Mutating a nanobody against sulfoacetaldehyde reductase

The target, bacterial sulfoacetaldehyde reductase (NADPH): MNKPLVVITGASSGIGEAVARAMSQLGHPLLLLARRVERLEALDLPDALCRRVDVTDRDTLKLALEEAESRYGDTDCLINNAGLMQLGRADEQDPAEWDAMVDVNIKGVLNGIYAVARQMKARKGGTIINISSVAGIKGFPNHMAYCGTKFAVHGLSETLREELADDSVRVVTIAPGAVETELLSHTTSSEIKDGYEQWKDGMGGVITAEDIARCISFVYQQPQNVCIRELVVTATRQTA

The starting nanobody binder, numbered sequentially along its chain: EVQLVESGGGLVQAGGSLRLSCVASGIDIEDEAIAWYRQPPGNERDWVATIYKGKPSYADSVKGRFTVSRDNAKNTLYLQMNSLEPEDTATYYCWDLFDEIWGQGTLVTVSS

Computed backbone of the complex, before any changes:
């Protein structure tokens, strides 16, 4: 028997890649979505459909899910992982970076929810996992818009969870601290990047994408009637 | 493969004008967030202007003097630079935010 379909946005690197490998190792067919489809195909995972999708494009995202569902059956788990982190001072940052983070980090999550929520409700099953951040719990200097978007992910996740609870659909928020990924690469300020790297070094290292993937696997493998609503995961030495 | 190629730089007198071009390949610039940055000699790269979803934004130092635009049919981003000052002397780069790609740069020298 084939295991049910798992869909991962932002699957080409970082946490998304690690989750894709973990779910593949569990035997799930996958829909892997990213802007750079070549990176997805390079993962070379069995029973994986790779599609170029910008999560801000609601129709393209929906079409990709419909294609995967025609091959592998209903989506049982959606992992809204696509995200963008562009750090800068509020009085110096390019406002287009704010627009981009709102579009990807908030609207991208909403578009993923739109693609699955109605069918999950109708069939009384499924799991939606939203990757937020500790920046969705408290603010940090240089993180104004990013924090705003991650607070929004926490808020929308809690409301959705409550609305879908009677339909046996789980909604889970994962809030990682600092993770060793490419996420900082979207930040162009050398001073901010260097300060962030010094902060990471001061902690003696950060957690890995694989650490987060193990947490996501554990959350998903719980029985459908058990919902781990929120999981905050940081390096032990990360005070914030 | 995504590539950005800048051109149009050169030597210009203060008060003059130049138009820079950034030709993209491997992406459709209509769907991207693409910016101009500049690196003055011996300094860090500074943000100049961005166009995202048809909306331009500008650094304070260039507002009113520089205009960013694009020609989707030619897959090209432009930077029109007017009323140039010696402090505008820099290597100018395109940056694609989503794909994290820099162009090779084009040098602009403004003499007094």
């Amino acid at each position: 028997m084939n295991k049910p379909l798992v869909v991962i946005t932002g699957a080409s690197s970082g946490i998304g890649e690690a989750v894709a490998r973990a779910m593949s190792q569990l035997g799930h067919p996958l829909l892997l979505l990213a802007r750079r489809v070549e990176r997805l195909e390079a993962l070379d995972l069995p029973d994986a459909l790779c599609r170029r999708v910008d999560v801000t494009d609601r129709d393209t995202l929906k079409l990709a899910l419909e294609e995967a569902e025609s091959r592998y059956g209903d989506t049982d788990c959606l992992i809204n992982n696509a995200g963008l982190m562009q750090l800068g001072r509020a009085d110096e940052q390019d406002p287009a970076e704010w627009d981009a983070m709102v579009d990807v980090n908030i609207k991208g999550v909403l578009n993923g929810i739109y693609a699955v929520a109605r069918q999950m409700k109708a069939r009384k099953g499924g799991t939606i996992i939203n990757i937020s951040s500790v920046a969705g719990i408290k603010g940090f200097p240089n993180h104004m818009a990013y924090c705003g978007t991650k607070f929004a992910v926490h808020g929308l996740s809690e409301t959705l969870r409550e609305e879908l609870a009677d339909d046996s659909v789980r909604v889970v928020t994962i809030a990682p601290g600092a993770v060793e990924t490419e996420l900082l690469s979207h930040t162009t300020s050398s001073e901010i990047k260097d300060g962030y790297e010094q902060w990471k070094d001061g902690m003696g290292g950060v957690i890995t994408a694989e650490d987060i993937a193990r947490c996501i696997s554990f959350v998903y493998q719980q029985p459908q009637n058990v919902c781990i609503r929120e999981l905050v995961v940081t390096a032990t030495r990360q005070t914030a | 493969e995504v590539q950005l190629v800048e051109s149009g730089g050169g030597l210009v007198q203060a008060g003059g004008s130049l138009r820079l071009s950034c030709v993209a390949s491997g992406i459709d610039i209509e769907d991207e967030a693409i910016a101009w940055y500049r690196q003055p000699p011996g300094n860090e790269r500074d943000w100049v202007a961005t166009i995202y979803k048809g909306k331009p934004s500008y650094a304070d130092s260039v507002k009113g003097r520089f205009t960013v635009s694009r020609d989707n049919a030619k897959n090209t981003l432009y930077l029109q630079m007017n009323s140039l000052e010696p402090e505008d002397t820099a290597t100018y780069y395109c940056w694609d935010l989503f794909d994290e790609i820099w162009g090779q740069g084009t040098l602009v020298t403004v003499s007094s």

All structures and binding effects described here are computed, not measured.

1. Claim: mutating binder leucine 97 to arginine and phenylalanine 98 to serine leaves binding about equal to that of the parent, here the starting design. True or false? Prediction: false; the mutant binds worse, and the parent stays. Binder Phe98 rests against target Arg35, Leu84 and Ala100, whereas serine only hydrogen bonds to Arg35. Arginine at 97 trades target Glu97 for His186 and brings a positive charge near Arg35. Lost packing and repulsion may both contribute.

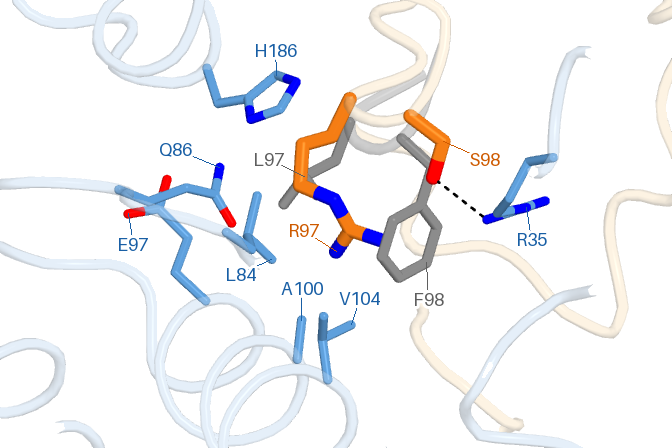
Leucine 97 to arginine and phenylalanine 98 to serine, with old side chains gray, new ones orange, and target residues, including Arg35 and Leu84, blue. In every panel, a dashed line is a polar contact in that particular model; a bond that most other predictions lack is treated as absent in the text.

2. Relative to the parent, is a binder with isoleucine 29 to valine, aspartate 99 to glutamate and glutamate 100 to arginine tighter or looser? Prediction: tighter, and it becomes the parent. In the binder's CDR3 loop, Glu100 sits near the like-charged target Glu182. Arginine forms a salt bridge and a backbone hydrogen bond with that residue, though it approaches target Arg39. This charge reversal is the likeliest cause, since binder position 29 makes no steady contact and position 99 pairs with target Arg36 either way, but the mutations are not tested separately.

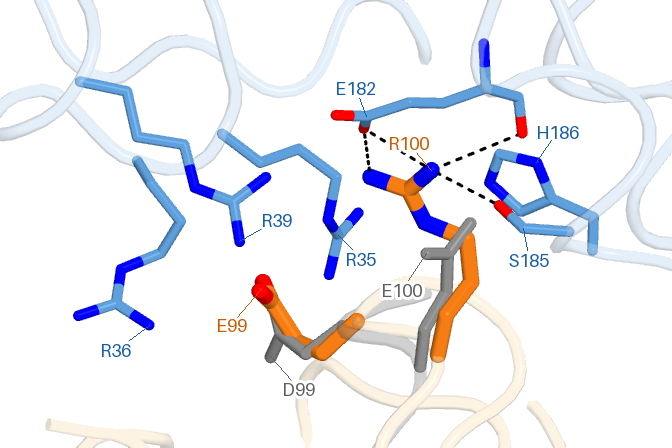
Glutamate 100 to arginine and aspartate 99 to glutamate, with target Arg36, Arg39 and Glu182.

3. Would a binder with serine 57 to alanine and leucine 97 to threonine be weaker than the parent, or stronger? Prediction: much weaker, most likely, so neither mutation is kept. Alanine still touches target Pro95 but lacks the hydroxyl that bonds to Asp94. The smaller threonine keeps target Gln86 and meets Leu84 in place of Glu97. Either change could be responsible.

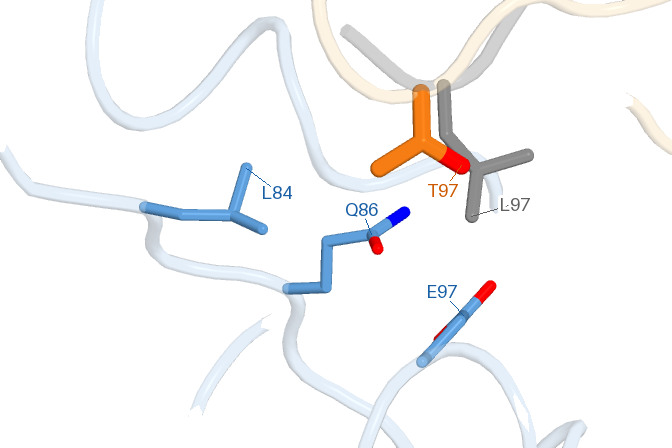
Leucine 97 to threonine, with target Leu84, Gln86 and Glu97.

4. Does mutating binder serine 57 to threonine and arginine 100 to lysine weaken binding? Prediction: no, it strengthens it, making this mutant the parent. Threonine preserves the contacts with target Asp94 and Pro95. Lysine gives up target Glu182, Ser185 and His186 to hydrogen bond with Gln86 and the Met85 backbone, and no longer lies near Arg39. That relief from repulsion may help, as may new packing of binder Val2 on target Arg36 and binder Phe98 on target Val104.

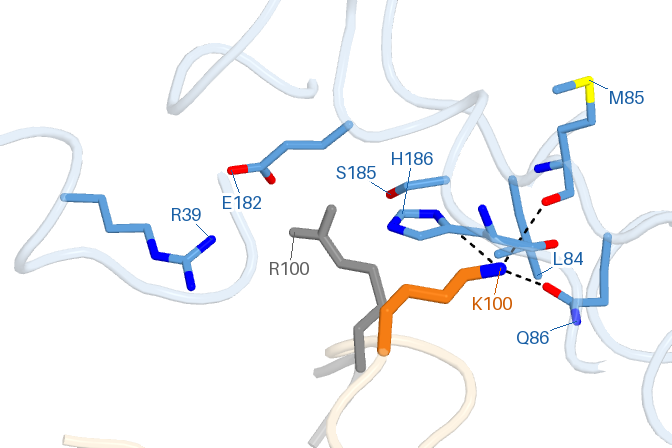
Arginine 100 to lysine, with target Arg39, Met85, Gln86 and Glu182.

5. With aspartate 28 to threonine and threonine 57 to tyrosine, does the binder hold the target more tightly than the parent does? Prediction: no; binding is far weaker, and the parent stays. The binder docks differently, with position 57 leaving target Asp94 and Pro95 for Asp74 and Arg123. Binder position 28 has no steady contact before or after, so the contacts do not reveal which mutation drives the move.

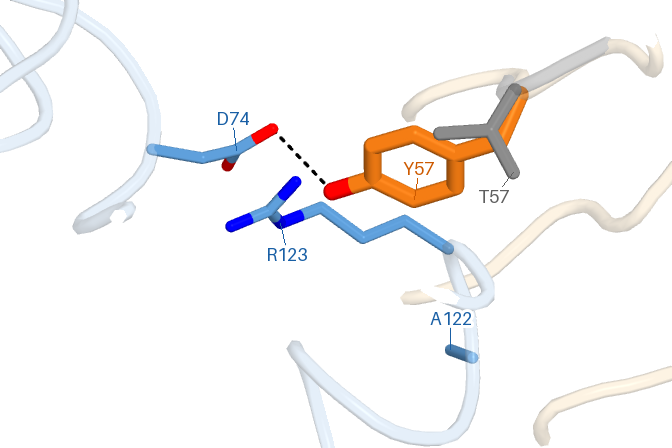
Threonine 57 to tyrosine, the parent overlaid on the mutant's pose, with target Asp74, Ala122 and Arg123.

6. Claim: a binder with tryptophan 95 to phenylalanine and leucine 97 to alanine binds about as well as the parent. True or false? Prediction: false; it binds far worse and is dropped. In the parent, Trp95 covers target Gln86 and Thr188, while Leu97 lies against target Leu84, Gln86 and Glu97. The mutant cannot be placed reliably, perhaps because shrinking both side chains removes too much packing surface.

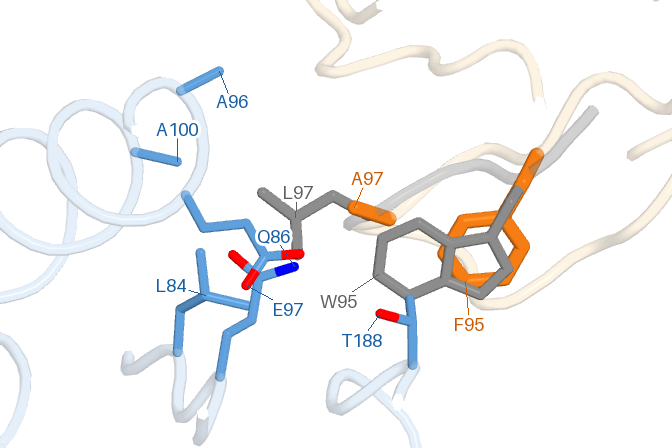
Tryptophan 95 to phenylalanine and leucine 97 to alanine, with target Leu84, Gln86, Glu97 and Thr188.

7. Compared with the parent, is a binder with tyrosine 52 to tryptophan, tryptophan 95 to isoleucine and phenylalanine 98 to leucine tighter or looser? Prediction: far looser, so the parent stands. Its Tyr52, in CDR2, lies on a target helix at Asp99, Ala100 and Asp103, hydrogen bonding to the last. No dependable arrangement emerges for the mutant, and with three aromatic contact residues replaced together, none can be singled out.

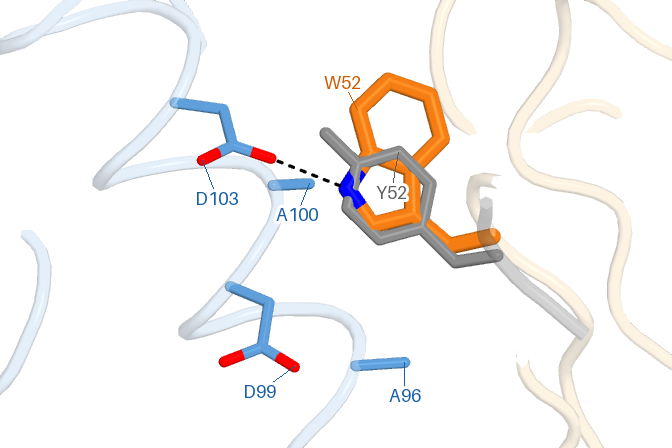
Tyrosine 52 to tryptophan, with target Asp99, Ala100 and Asp103.

8. Would glycine 26 to aspartate and threonine 57 to leucine make the binder weaker than the parent, or stronger? Prediction: weaker, most likely, and both are discarded. Binder Asp26 only grazes target Arg36, which loses its contact with binder Val2. Leucine touches target Pro95 and Ala96 but cannot make threonine's hydrogen bond to Asp94, suggesting that packing alone is a poor substitute here.

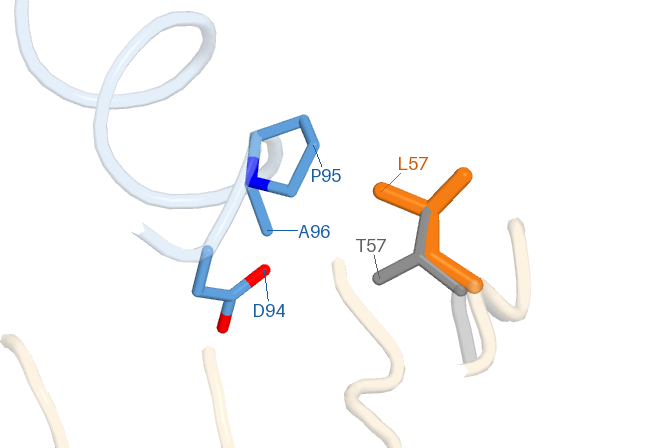
Threonine 57 to leucine, with target Asp94, Pro95 and Ala96.

9. Does mutating binder threonine 50 to asparagine and glutamate 99 to glycine weaken binding? Prediction: yes, greatly, and the parent is retained. Asparagine keeps the hydrogen bond to target Asp94, but binder Thr57 loses its own. Glycine removes the salt bridge and packing with target Arg36 and may make CDR3 more flexible. Losses at both sites could add up.

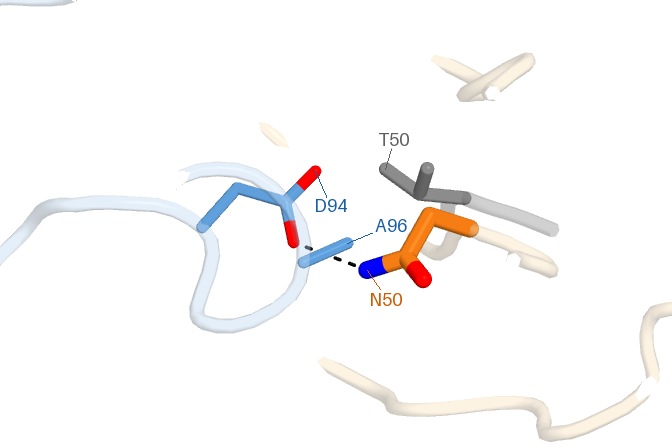
Threonine 50 to asparagine, with target Asp94 and Ala96.

10. Does a binder with glutamate 32 to aspartate and glutamate 99 to aspartate bind the target more tightly than the parent? Prediction: no, binding is essentially unchanged, and the parent stays. The shorter acids keep their salt bridges, to target Arg35 and Arg36 respectively. Charge appears to matter more than reach, plausibly because long, flexible arginines can adjust.

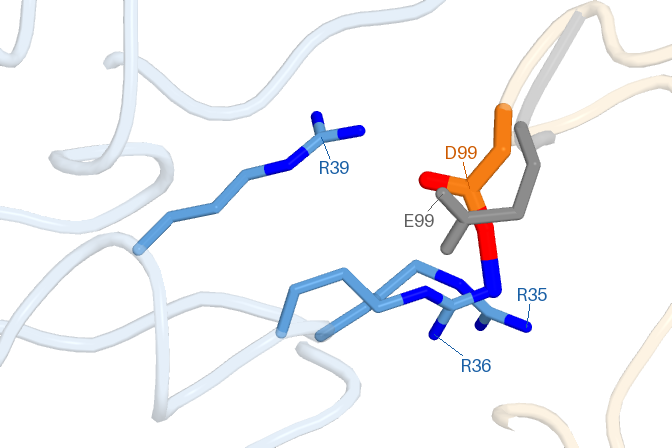
Glutamate 99 to aspartate, with target Arg35, Arg36 and Arg39.

11. Claim: the parent and a binder with phenylalanine 98 to leucine and lysine 100 to threonine bind about equally. True or false? Prediction: false; the mutant binds worse and is set aside. Leucine keeps target Arg35 but loses Leu84, Ala100 and Val104. Threonine rests on target Ser185 and His186 without lysine's hydrogen bonds to Met85 and Gln86. A new salt bridge from binder Glu99 to target Arg35 apparently fails to compensate.

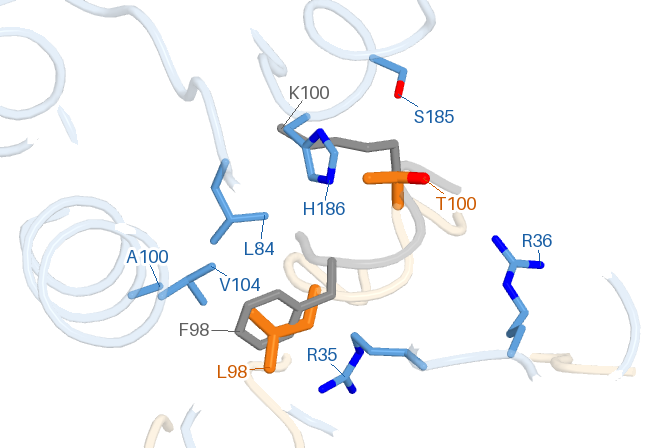
Phenylalanine 98 to leucine and lysine 100 to threonine, with target Arg35, Leu84, Ser185 and His186.

12. Relative to the parent, is a binder with alanine 33 to serine and threonine 57 to tyrosine tighter or looser? Prediction: tighter, and it takes over as parent. Tyrosine gives up target Asp94, stretches along Pro95, Ala96 and Asp99, and hydrogen bonds to that last residue. Binder Ser33 just brushes target Ala96, while binder Phe98 loses target Ala100 and Val104. Broader coverage of the helix may explain the gain, but the same tyrosine fares badly in mutant 5, so the accompanying mutation seems to matter.

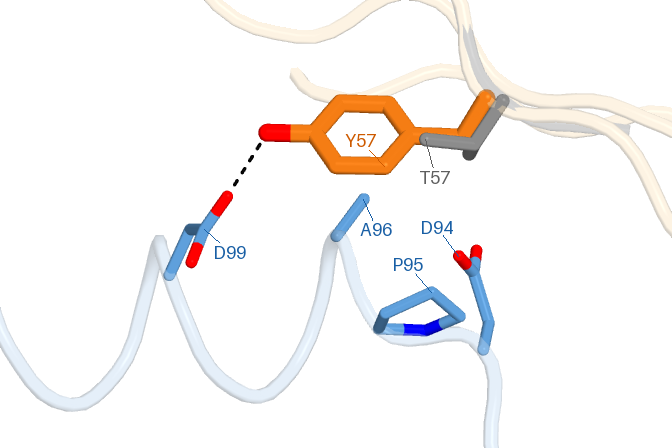
Threonine 57 to tyrosine, with target Asp94, Pro95, Ala96 and Asp99.

13. Would a binder with tyrosine 52 to phenylalanine, lysine 55 to arginine and phenylalanine 98 to histidine be weaker than the parent, or stronger? Prediction: far weaker, most likely, and it is not kept. In the parent, Lys55 scarcely reaches target Asp99 and Phe98 leans on target Arg35. Phenylalanine at 52 lacks the hydroxyl that bonds to target Asp103, a possible cause, though the mutant's placement is too uncertain to assign contacts.

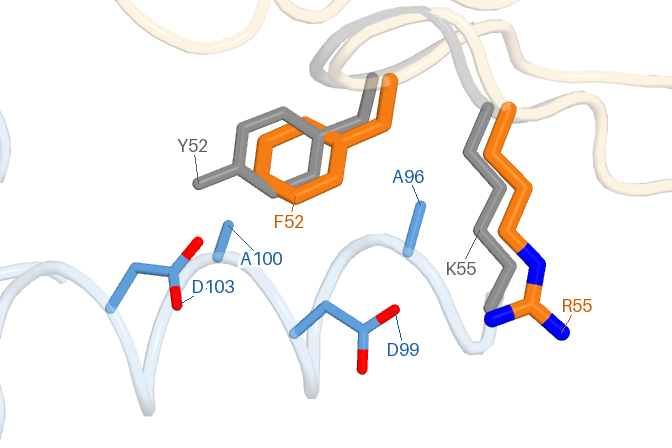
Tyrosine 52 to phenylalanine and lysine 55 to arginine, with target Asp99, Ala100 and Asp103.

14. Does mutating binder valine 29 to isoleucine and lysine 100 to glutamate weaken binding? Prediction: yes, by a wide margin, so the parent remains. Binder position 29 has no lasting contact in either form. Lysine hydrogen bonds to target Gln86 and the Met85 and Ser185 backbones, and touches Leu184. Glutamate bonds to target Ser185 and His186 but puts negative charge beside Glu182. As in mutant 2, this patch seems to prefer a positive partner.

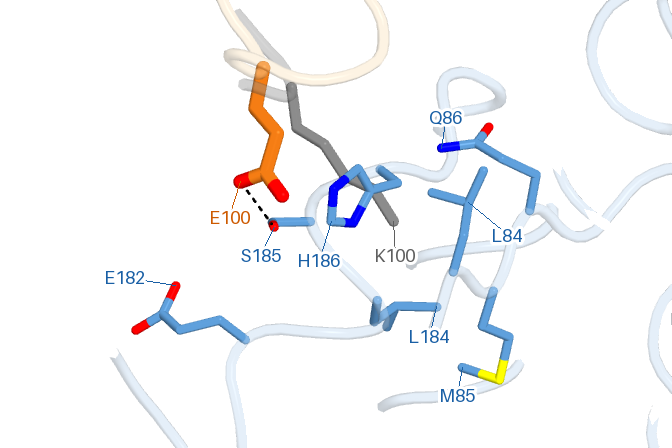
Lysine 100 to glutamate, with target Met85, Gln86, Glu182, Ser185 and His186.

15. With tyrosine 52 to phenylalanine and tyrosine 57 to valine, does the binder grip the target more tightly than the parent does? Prediction: no; binding is much weaker, and both tyrosines stay. The mutations remove the hydroxyls that bond to target Asp103 and Asp99, along with the ring lying over Pro95 and Ala96. No trustworthy complex is obtained, so a loosened hold on this helix is only an inference.

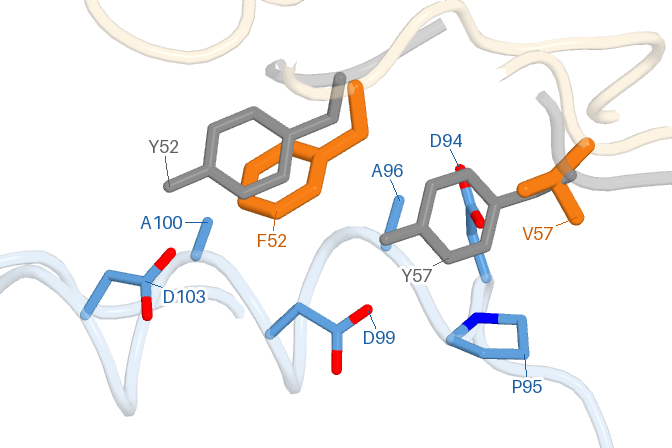
Tyrosine 52 to phenylalanine and tyrosine 57 to valine, with target Pro95, Ala96, Asp99 and Asp103.

16. Claim: a binder with tyrosine 52 to arginine and phenylalanine 98 to threonine roughly matches the parent. True or false? Prediction: false; it binds far worse and is dropped. Arginine could in principle pair with target Asp99 or Asp103, yet the mutant has no convincing docked position. Charge may not make up for losing the rings that rest on the target's helix and Arg35.

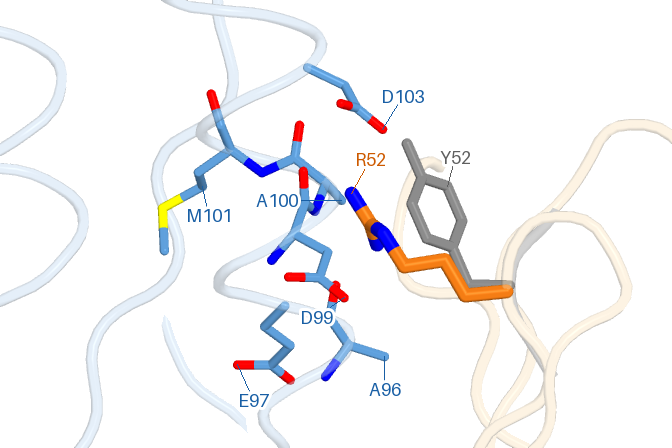
Tyrosine 52 to arginine, the mutant overlaid on the parent's pose, with target Asp99, Ala100 and Asp103.

17. Next to the parent, is a binder with threonine 50 to leucine and tyrosine 52 to histidine tighter or looser? Prediction: much looser, and the parent is kept. Leucine cannot reproduce threonine's hydrogen bond to target Asp94, and the shorter histidine may not reach Asp103. These remain chemical guesses, since where this mutant sits is unresolved.

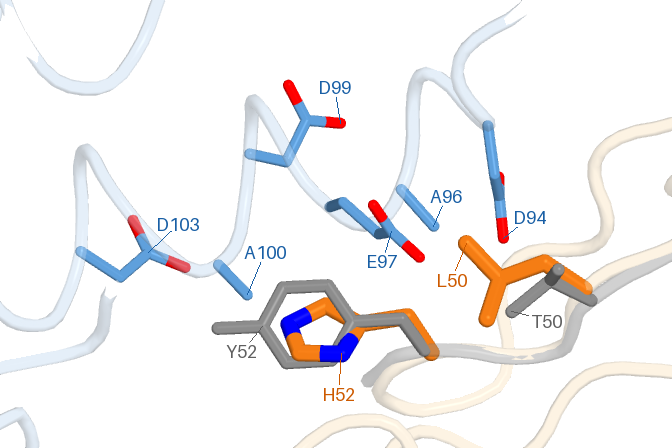
Threonine 50 to leucine and tyrosine 52 to histidine, the mutant overlaid on the parent's pose, with target Asp94, Ala96 and Asp103.

The best design overall is mutant 12, predicted to bind far better than the start. It carries isoleucine 29 to valine, alanine 33 to serine, serine 57 to tyrosine, aspartate 99 to glutamate and glutamate 100 to lysine, and its interface is modelled with confidence.

Its sequence: EVQLVESGGGLVQAGGSLRLSCVASGIDVEDESIAWYRQPPGNERDWVATIYKGKPYYADSVKGRFTVSRDNAKNTLYLQMNSLEPEDTATYYCWDLFEKIWGQGTLVTVSS

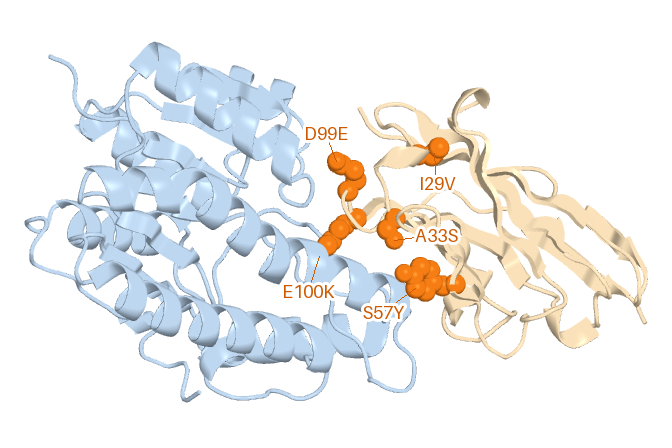
The whole final complex, with the target pale blue, the binder pale orange, and side chains that differ from the start as orange spheres.

What does this target want from a binder? Along its acidic stretch from Asp94 to Asp103, the predictions favor side chains that both pack and donate hydrogen bonds: binder Trp47 and Thr50 at target Asp94, binder Tyr57 at target Asp99, and binder Tyr52 at target Asp103, which also pairs with binder Lys53. The benefit of Tyr57 appears to depend on context. Every mutant that replaces Tyr52 is predicted to be far weaker, although none changes it alone.

Elsewhere the predictions favor matched charges and bulk. Acids of either length at binder positions 32 and 99 suit target Arg35 and Arg36, while a positive residue at 100, lysine in the best design, suits the target loops around Gln86 and Glu182. Binder Trp95, Leu97 and Phe98 supply large hydrophobic surfaces against target Thr188, Leu84 and Arg35 respectively.

On evidence from combined mutations, the predictions argue against shrinking those CDR3 side chains, replacing Tyr52, putting a purely nonpolar residue at binder position 50 or 57, removing the acid at 99, or placing one at 100.